# Seeing how a nanobody meets an iron chaperone, mutation by mutation

The target is an iron chaperone from *Bifidobacterium tsurumiense*, or possibly one domain of it. The site takes in a helical stretch near its N-terminus, several strands and their neighboring loops.

Target sequence: MTENAVDAKLIEEYIAEQPEERQAILRKVHETIDAAIGQYTATMAYGMPTYRGRRNIIHFASQKHLLGIYPGSQAIVQFAEELKPYKTSKGAIQFPFDKPIPYELIGRIAKWGYGQQS

The binder is a nanobody of 124 residues, which starts as: QVQLQESGGGLEQAGDSLRLSCAASGLTVSSYLMGWFRQAPGKEREFVAYIFARGGTTYYTNSVKGRFTISRDNAKNTVYLQMNSLKPEDTAVYYCARLETPVEGGELEPRDYWGQGTQVTVSS

This is the structural model for those sequences.
Amino acid sequence: MTENAVDAKLIEEYIAEQPEERQAILRKVHETIDAAIGQYTATMAYGMPTYRGRRNIIHFASQKHLLGIYPGSQAIVQFAEELKPYKTSKGAIQFPFDKPIPYELIGRIAKWGYGQQS
Amino acid sequence: QVQLQESGGGLEQAGDSLRLSCAASGLTVSSYLMGWFRQAPGKEREFVAYIFARGGTTYYTNSVKGRFTISRDNAKNTVYLQMNSLKPEDTAVYYCARLETPVEGGELEPRDYWGQGTQVTVSS
Repeated sequence: MTENAVDAKLIEEYIAEQPEERQAILRKVHETIDAAIGQYTATMAYGMPTYRGRRNIIHFASQKHLLGIYPGSQAIVQFAEELKPYKTSKGAIQFPFDKPIPYELIGRIAKWGYGQQS
Repeated sequence: QVQLQESGGGLEQAGDSLRLSCAASGLTVSSYLMGWFRQAPGKEREFVAYIFARGGTTYYTNSVKGRFTISRDNAKNTVYLQMNSLKPEDTAVYYCARLETPVEGGELEPRDYWGQGTQVTVSS
């Protein structure tokens, strides 16, 4: 199924504007979220890639020192135990670029958020 | 201090052209992701077009591709939406926006700035 591929151009344009050394990581973040959440519309809420189902499910941002993941506060509560090694806030998770990015965890968070909108 | 003021909306017939303007103050339009959005009665606000800060690359929703053009004039600090071949389904309030990511390490909070909107009505 390639219905999400039309929206991928928007996210690729965002990634292409980021520093070259970040782009491989950001593409893998996108691929992980795309695989996890089935149907979505891509948009740029809050100036960052946004995966929207019935409502916004998850966002990511390339920031100076960290990958910001914004899955919403319910997801952060749900995954609190697994997120203990990371700095979090009410609606954001911080993944420093100088540490391994936990793609599998990101994918599970996205999949969980997708399931909550049903 | 940031202000975005849309103008140029009006009543048009199908097939007509219209240019919307978004005059900005308190920000430099070439430094941010800028966009046009629209909201038809009873529908959610949807994106229409983006112009990216770096390089000025543009992106359009499928329903307007080939008909609408987003551009900017840095000297006038203004973003435009040229709308050609207007259709009744283009009827909406059109909003200009500055889109900005959250501060590093910060919360997901509204940092986007929106104008007040300009009405475009296209009759058949």

Numbering runs sequentially along each chain, not by an antibody scheme. The binder's CDR2 lies against the target's helix around L10 to E17 and reaches target M44, while CDR3 meets target Y46, Y70 and the loops around K64 and K90.

Every structure here is predicted, and every binding outcome is computed from those structures, not measured. Each trial mutates the best design so far, called the baseline, and is compared with it.

## Trial 1: Y59F

Binder Y59, in CDR2, rests on target K9 and L10 and hydrogen-bonds to the backbone of V6. What is the expected binding outcome of Y59F?

Binding probably improves, and the mutation joins the baseline. F59 touches target V6, K9, L10 and E13, while binder F52 gains target M44 and binder T57 bonds to target E13. Without its hydroxyl, the ring may settle more closely against the helix.

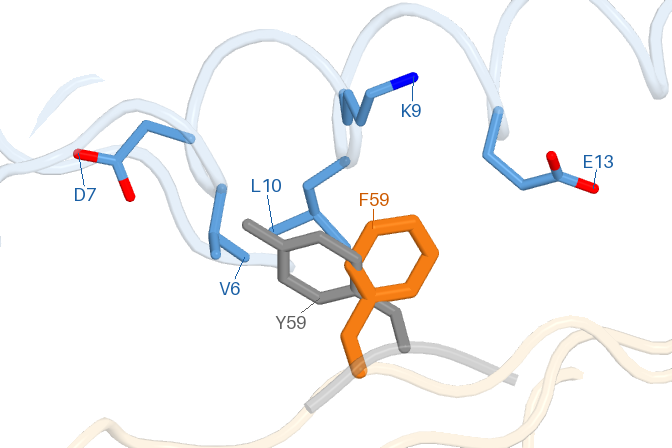
Y59F beside target V6, K9, L10 and E13, with the old side chain gray, the new one orange and target residues blue. Each close-up shows one of several predicted models, with close polar atoms joined by dashes; only those that persist from model to model count as bonds in the text.

## Trial 2: L33A and E109L

Binder L33, in CDR1, leans on target M44, and E109, in CDR3, grazes target Y46. Is the variant with L33A and E109L predicted to bind worse than the baseline?

Yes, far worse, so both are dropped. The model finds no reliable placement for the binder. Alanine may leave M44 poorly covered, but either mutation could be responsible.

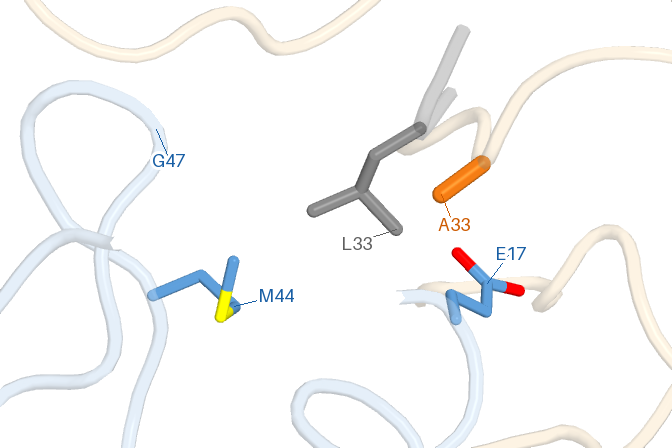
L33A with target E17, M44 and G47.

## Trial 3: R54K and P110F

Binder R54, in CDR2, lies against target E17, bonds to it through its own backbone, and also bonds to the backbone of A16. Binder P110, in CDR3, hardly reaches target Y46. Suppose R54K and P110F are introduced: what happens to predicted binding?

It likely improves, and both are kept. K54 holds on to E17 but loses A16, while F110 now presses against Y46. Added aromatic contact is a plausible reason, though neither mutation is tested alone.

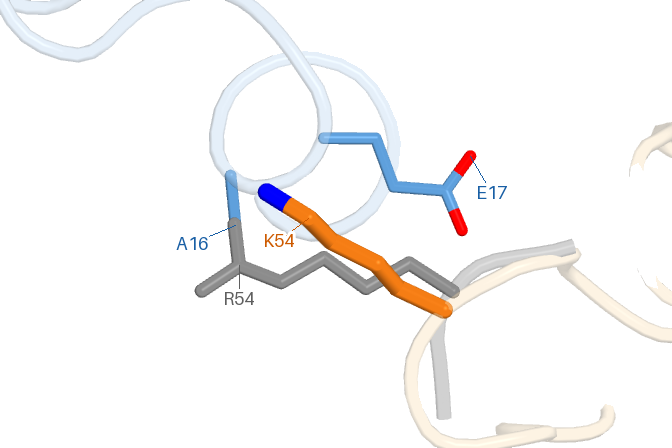
R54K with target A16 and E17.

## Trial 4: F52I

Binder F52, in CDR2, sits among target L10, E13, Y14, E17 and M44. What is the expected effect of F52I on binding?

It is probably much diminished, and F52 stays. No convincing complex emerges. Isoleucine is hydrophobic too, but its short, branched shape may not span the surface that a flat ring covers.

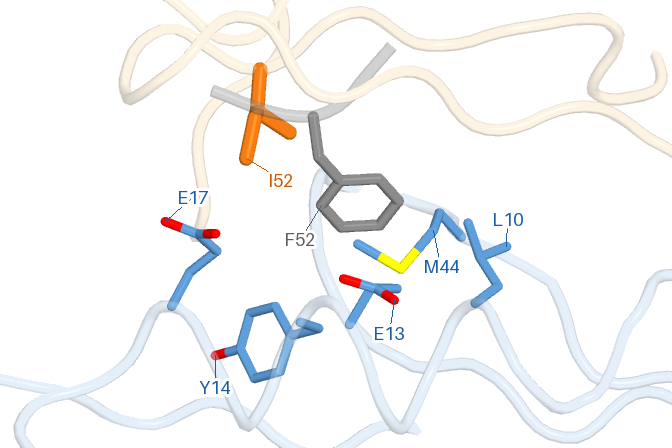
F52I with target L10, E13, Y14, E17 and M44.

## Trial 5: F59L

In the current baseline, binder F59 touches target K9, L10 and E13. Is the F59L variant modelled as a worse binder?

Yes, much worse, so it is set aside. L59 reaches only L10, and binder F52 loses target M44. Leucine seems too small to cover this stretch of helix.

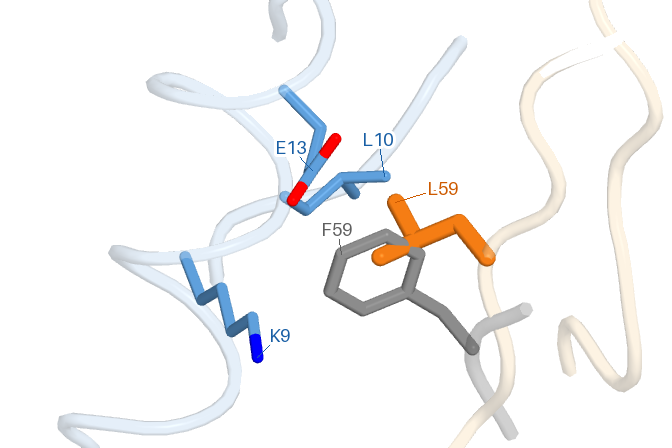
F59L with target K9, L10 and E13.

## Trial 6: G106A

Binder G106, in CDR3, only brushes target Y70, S89 and A92. Suppose G106A gives it a methyl group: what happens to computed binding?

It probably weakens, and glycine remains. The A106 backbone bonds to target Y70, but binder G105 loses its bond to target Q94, and binder E107 fits less closely against target S89. The methyl may reshape the loop at its neighbors' expense.

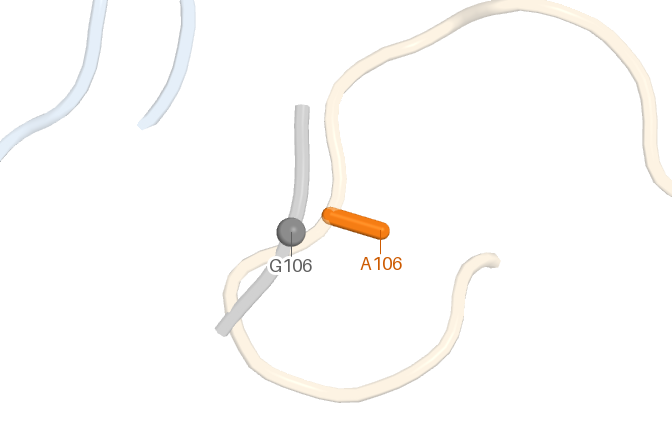
G106A, with no target residue near enough to draw.

## Trial 7: A53H and E104D

The backbone of binder A53, in CDR2, bonds to target E17. Binder E104, in CDR3, nestles against target Q63 through L66, bonding to the backbones of K64 and H65 and to the H65 side chain. What binding outcome is expected from A53H with E104D?

A large loss is likely, and neither is kept. H53 scarcely meets E17, while D104 retains the backbone bonds but loses its other contacts with H65. Histidine may be too bulky, aspartate too short, or both.

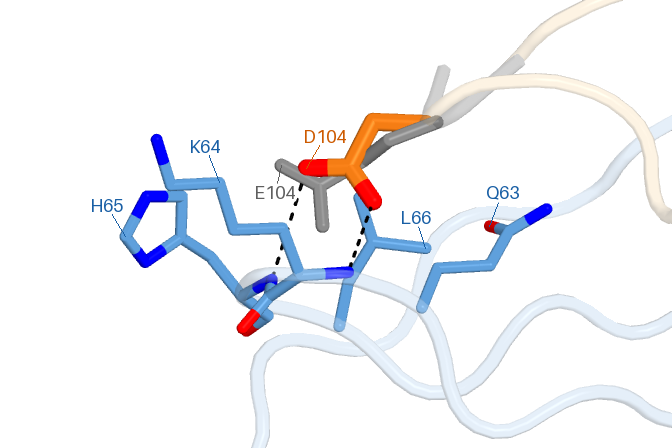
E104D with target Q63, K64, H65 and L66.

## Trial 8: F59Y

F59Y restores the hydroxyl on the binder ring that lies over target K9, L10 and E13. Is this variant predicted to bind worse than the baseline?

Yes, far worse, and F59 stays. Tyrosine contacts only L10, and binder F52 again parts from target M44. Taken with the leucine result, this suggests that the position suits an aromatic ring without a polar tip.

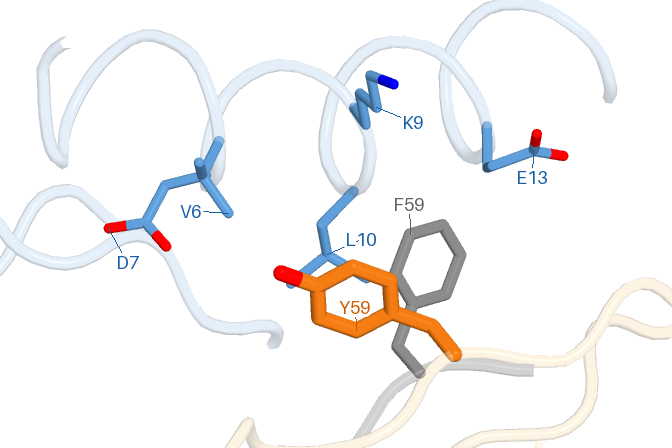
F59Y with target V6, D7, K9, L10 and E13.

## Trial 9: F52G

Binder F52 bridges the target's helix and M44. Suppose F52G removes its side chain: what becomes of modelled binding?

It probably weakens sharply, leaving the baseline unchanged. The binder can no longer be placed with confidence. Glycine presumably leaves a gap and may also loosen CDR2.

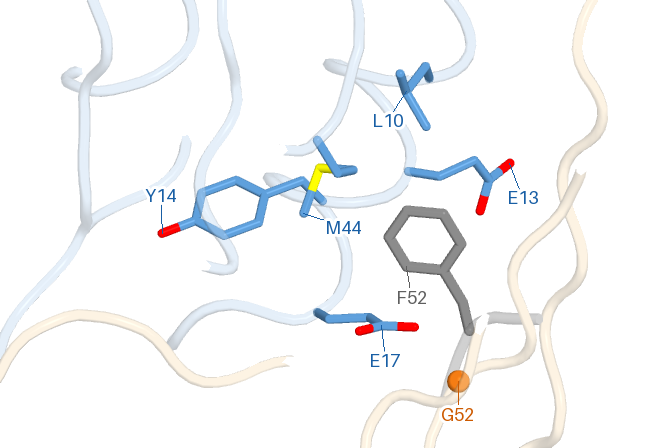
F52G with target L10, E13, Y14, E17 and M44.

## Trial 10: L108F

Binder L108, in CDR3, rests against target Y46 and Y70. What is the expected binding outcome of L108F?

Binding is probably diminished, so leucine is retained. F108 makes no consistent contact with the target, and binder E107 loses its bond to the backbone of target G91. Nearby tyrosines do not guarantee aromatic stacking, and the rigid ring may simply not fit.

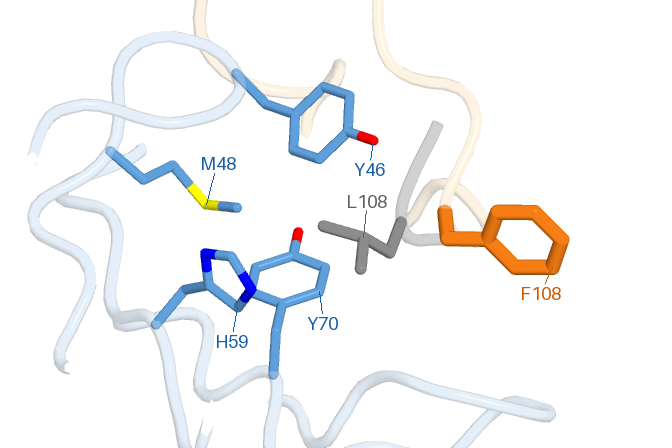
L108F with target Y46, M48, H59 and Y70.

## Trial 11: Y50V

Binder Y50, in CDR2, touches target L10 and M44 and hydrogen-bonds to T43 and the M44 backbone. Is the Y50V variant computed to be worse at binding?

Yes, it is worse, and it is discarded. Valine just skims L10, and binder L33 and F52 both lose M44. A salt bridge appears between binder framework residue E44 and target R52, but apparently cannot replace tyrosine's reach and hydrogen bonds.

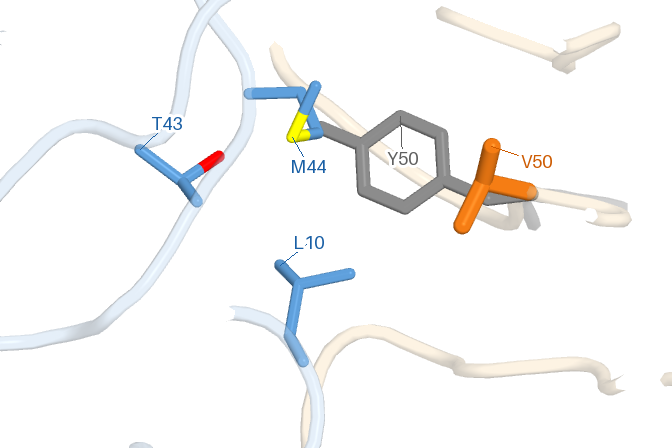
Y50V with target L10, T43 and M44.

## Trial 12: F52Y

The ring of binder F52 is surrounded by target L10, E13, Y14, E17 and M44. Suppose F52Y adds a hydroxyl: how does predicted binding respond?

It probably falls a long way, so F52 remains. Y52 keeps the helix contacts and bonds to the L10 backbone, but loses M44, and binder Y50 loses its bond to that residue's backbone. Accommodating the hydroxyl may pull the ring out of position.

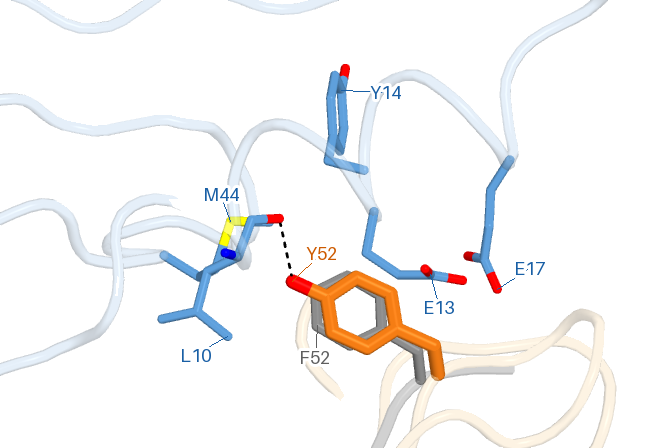
F52Y with target L10, E13, Y14, E17 and M44.

## Trial 13: K54L

Binder K54 lies along target E17 and bonds to it through its own backbone. What is K54L expected to do to binding?

It probably reduces it greatly, and lysine stays. No dependable arrangement is found. Since arginine and lysine both sit against this glutamate, a long, positively charged side chain may matter, although neither shows a salt bridge.

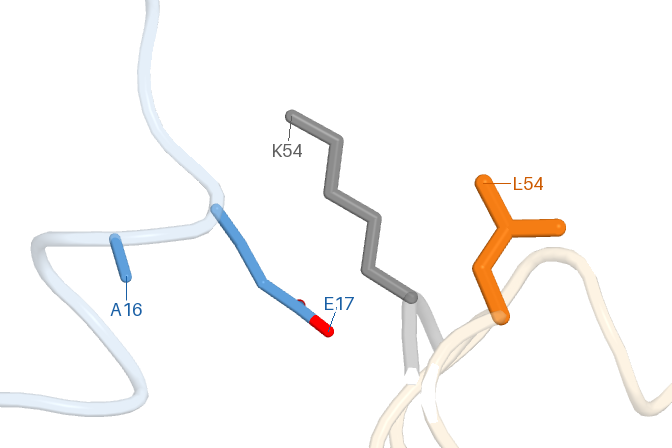
K54L laid onto the earlier design's pose, with target A16 and E17.

## Trial 14: F52N

F52N puts a small amide in place of the binder ring that joins the target's helix to M44. Is this variant predicted to bind worse than the baseline?

Yes, by a wide margin, and it is dropped. Its position on the target is uncertain. Asparagine likely offers too little nonpolar surface for target L10, Y14 and M44.

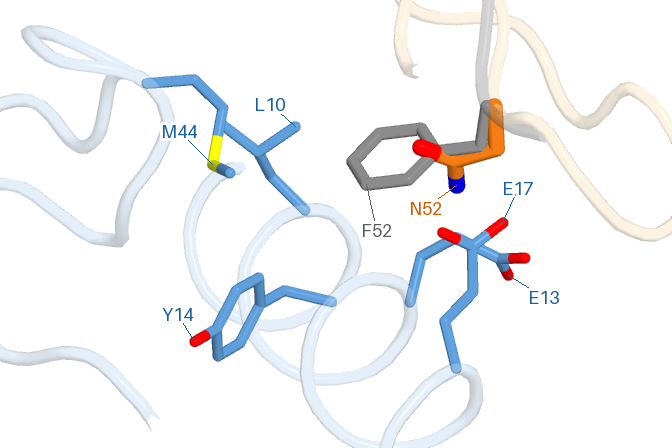
F52N laid onto the earlier design's pose, with target L10, E13, Y14, E17 and M44.

## Trial 15: L33F and P102Q

Binder L33 contacts target M44. Binder P102, in CDR3, sits on target M48 and Y70, with its backbone bonded to Q63. Suppose L33F and P102Q are made together: what happens to computed binding?

It probably weakens severely, and neither is carried forward. The model settles on no trustworthy complex. Crowding at M44 or loss of proline's rigidity could explain this, but the effects cannot be separated.

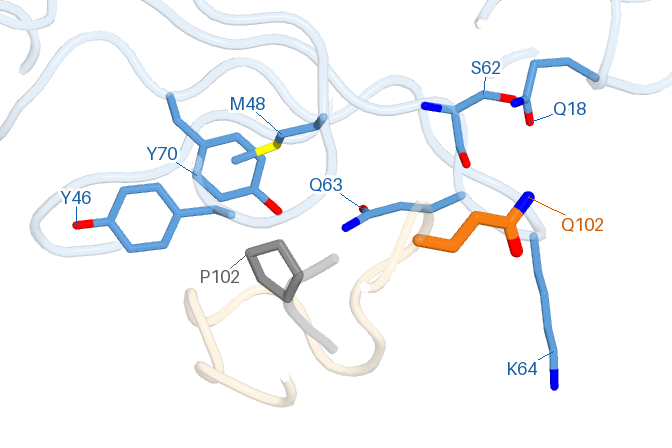
P102Q laid onto the earlier design's pose, with target residues including M48, Q63 and Y70.

## Trial 16: G105I

Binder G105, in CDR3, bonds through its backbone to target Q94. What is the expected binding outcome of G105I?

Binding is probably far poorer, so glycine is kept. There is no reliable structure to inspect, but a branched side chain may clash or forbid a backbone turn that glycine allows.

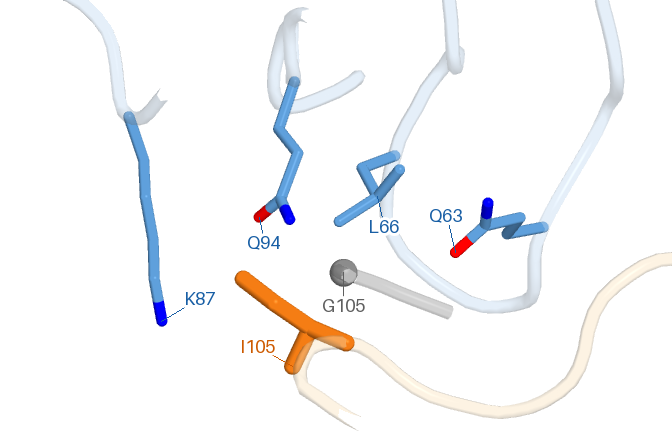
G105I with target Q63, L66, K87 and Q94.

## Trial 17: A53P

Binder A53 meets target E17 through a backbone hydrogen bond. Is the A53P variant modelled as a worse binder than the baseline?

No, it is better, and it becomes the baseline. Proline has no amide hydrogen to donate, but it rests against E17, and the backbone of binder G55 now bonds to that glutamate. The ring may hold CDR2 in a shape that suits the helix.

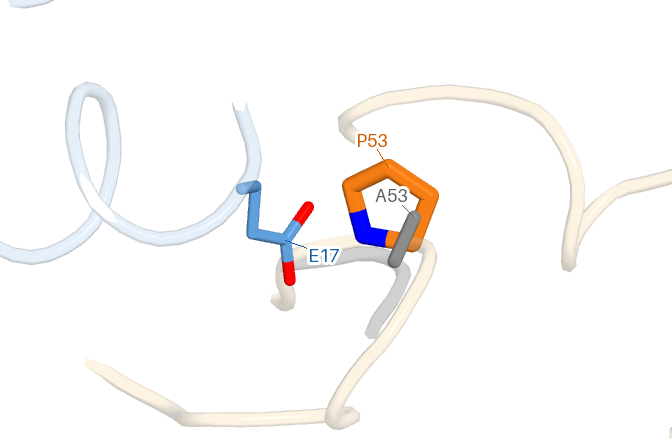
A53P with target E17.

## The resulting design

The best design carries A53P, R54K, Y59F and P110F. It is predicted to bind far better than the starting nanobody, with moderate confidence in the modelled interface.

Its sequence is: QVQLQESGGGLEQAGDSLRLSCAASGLTVSSYLMGWFRQAPGKEREFVAYIFPKGGTTFYTNSVKGRFTISRDNAKNTVYLQMNSLKPEDTAVYYCARLETPVEGGELEFRDYWGQGTQVTVSS

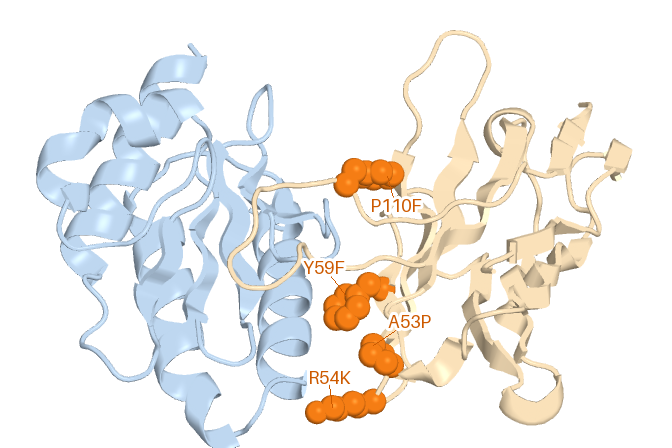
The whole final complex, with the target pale blue, the binder pale orange and the side chains that differ from the start as orange spheres.

## What this target wants from a binder

Along the target's helix and M44, the predictions favor aromatic side chains in CDR2. Binder positions 52 and 59 prefer phenylalanine to tyrosine and to every smaller residue tried, while position 50, whose hydroxyl has partners available, prefers tyrosine to valine. Beside target E17, they favor proline at binder position 53 and a basic residue over leucine at 54.

In CDR3, they favor glycine at 105 and 106 and leucine at 108, against target Y46 and Y70. Binder L33, P102, E104 and F110 also carry the modelled interface, though they are changed only in pairs, and binder E107, never mutated, holds the target's S89 to G91 loop.

The predictions argue against shrinking the CDR2 rings, adding hydroxyls to its phenylalanines, or adding bulk at binder positions 105, 106 and 108. A new hydrogen bond is not enough to recommend a mutation that disturbs the packing around it.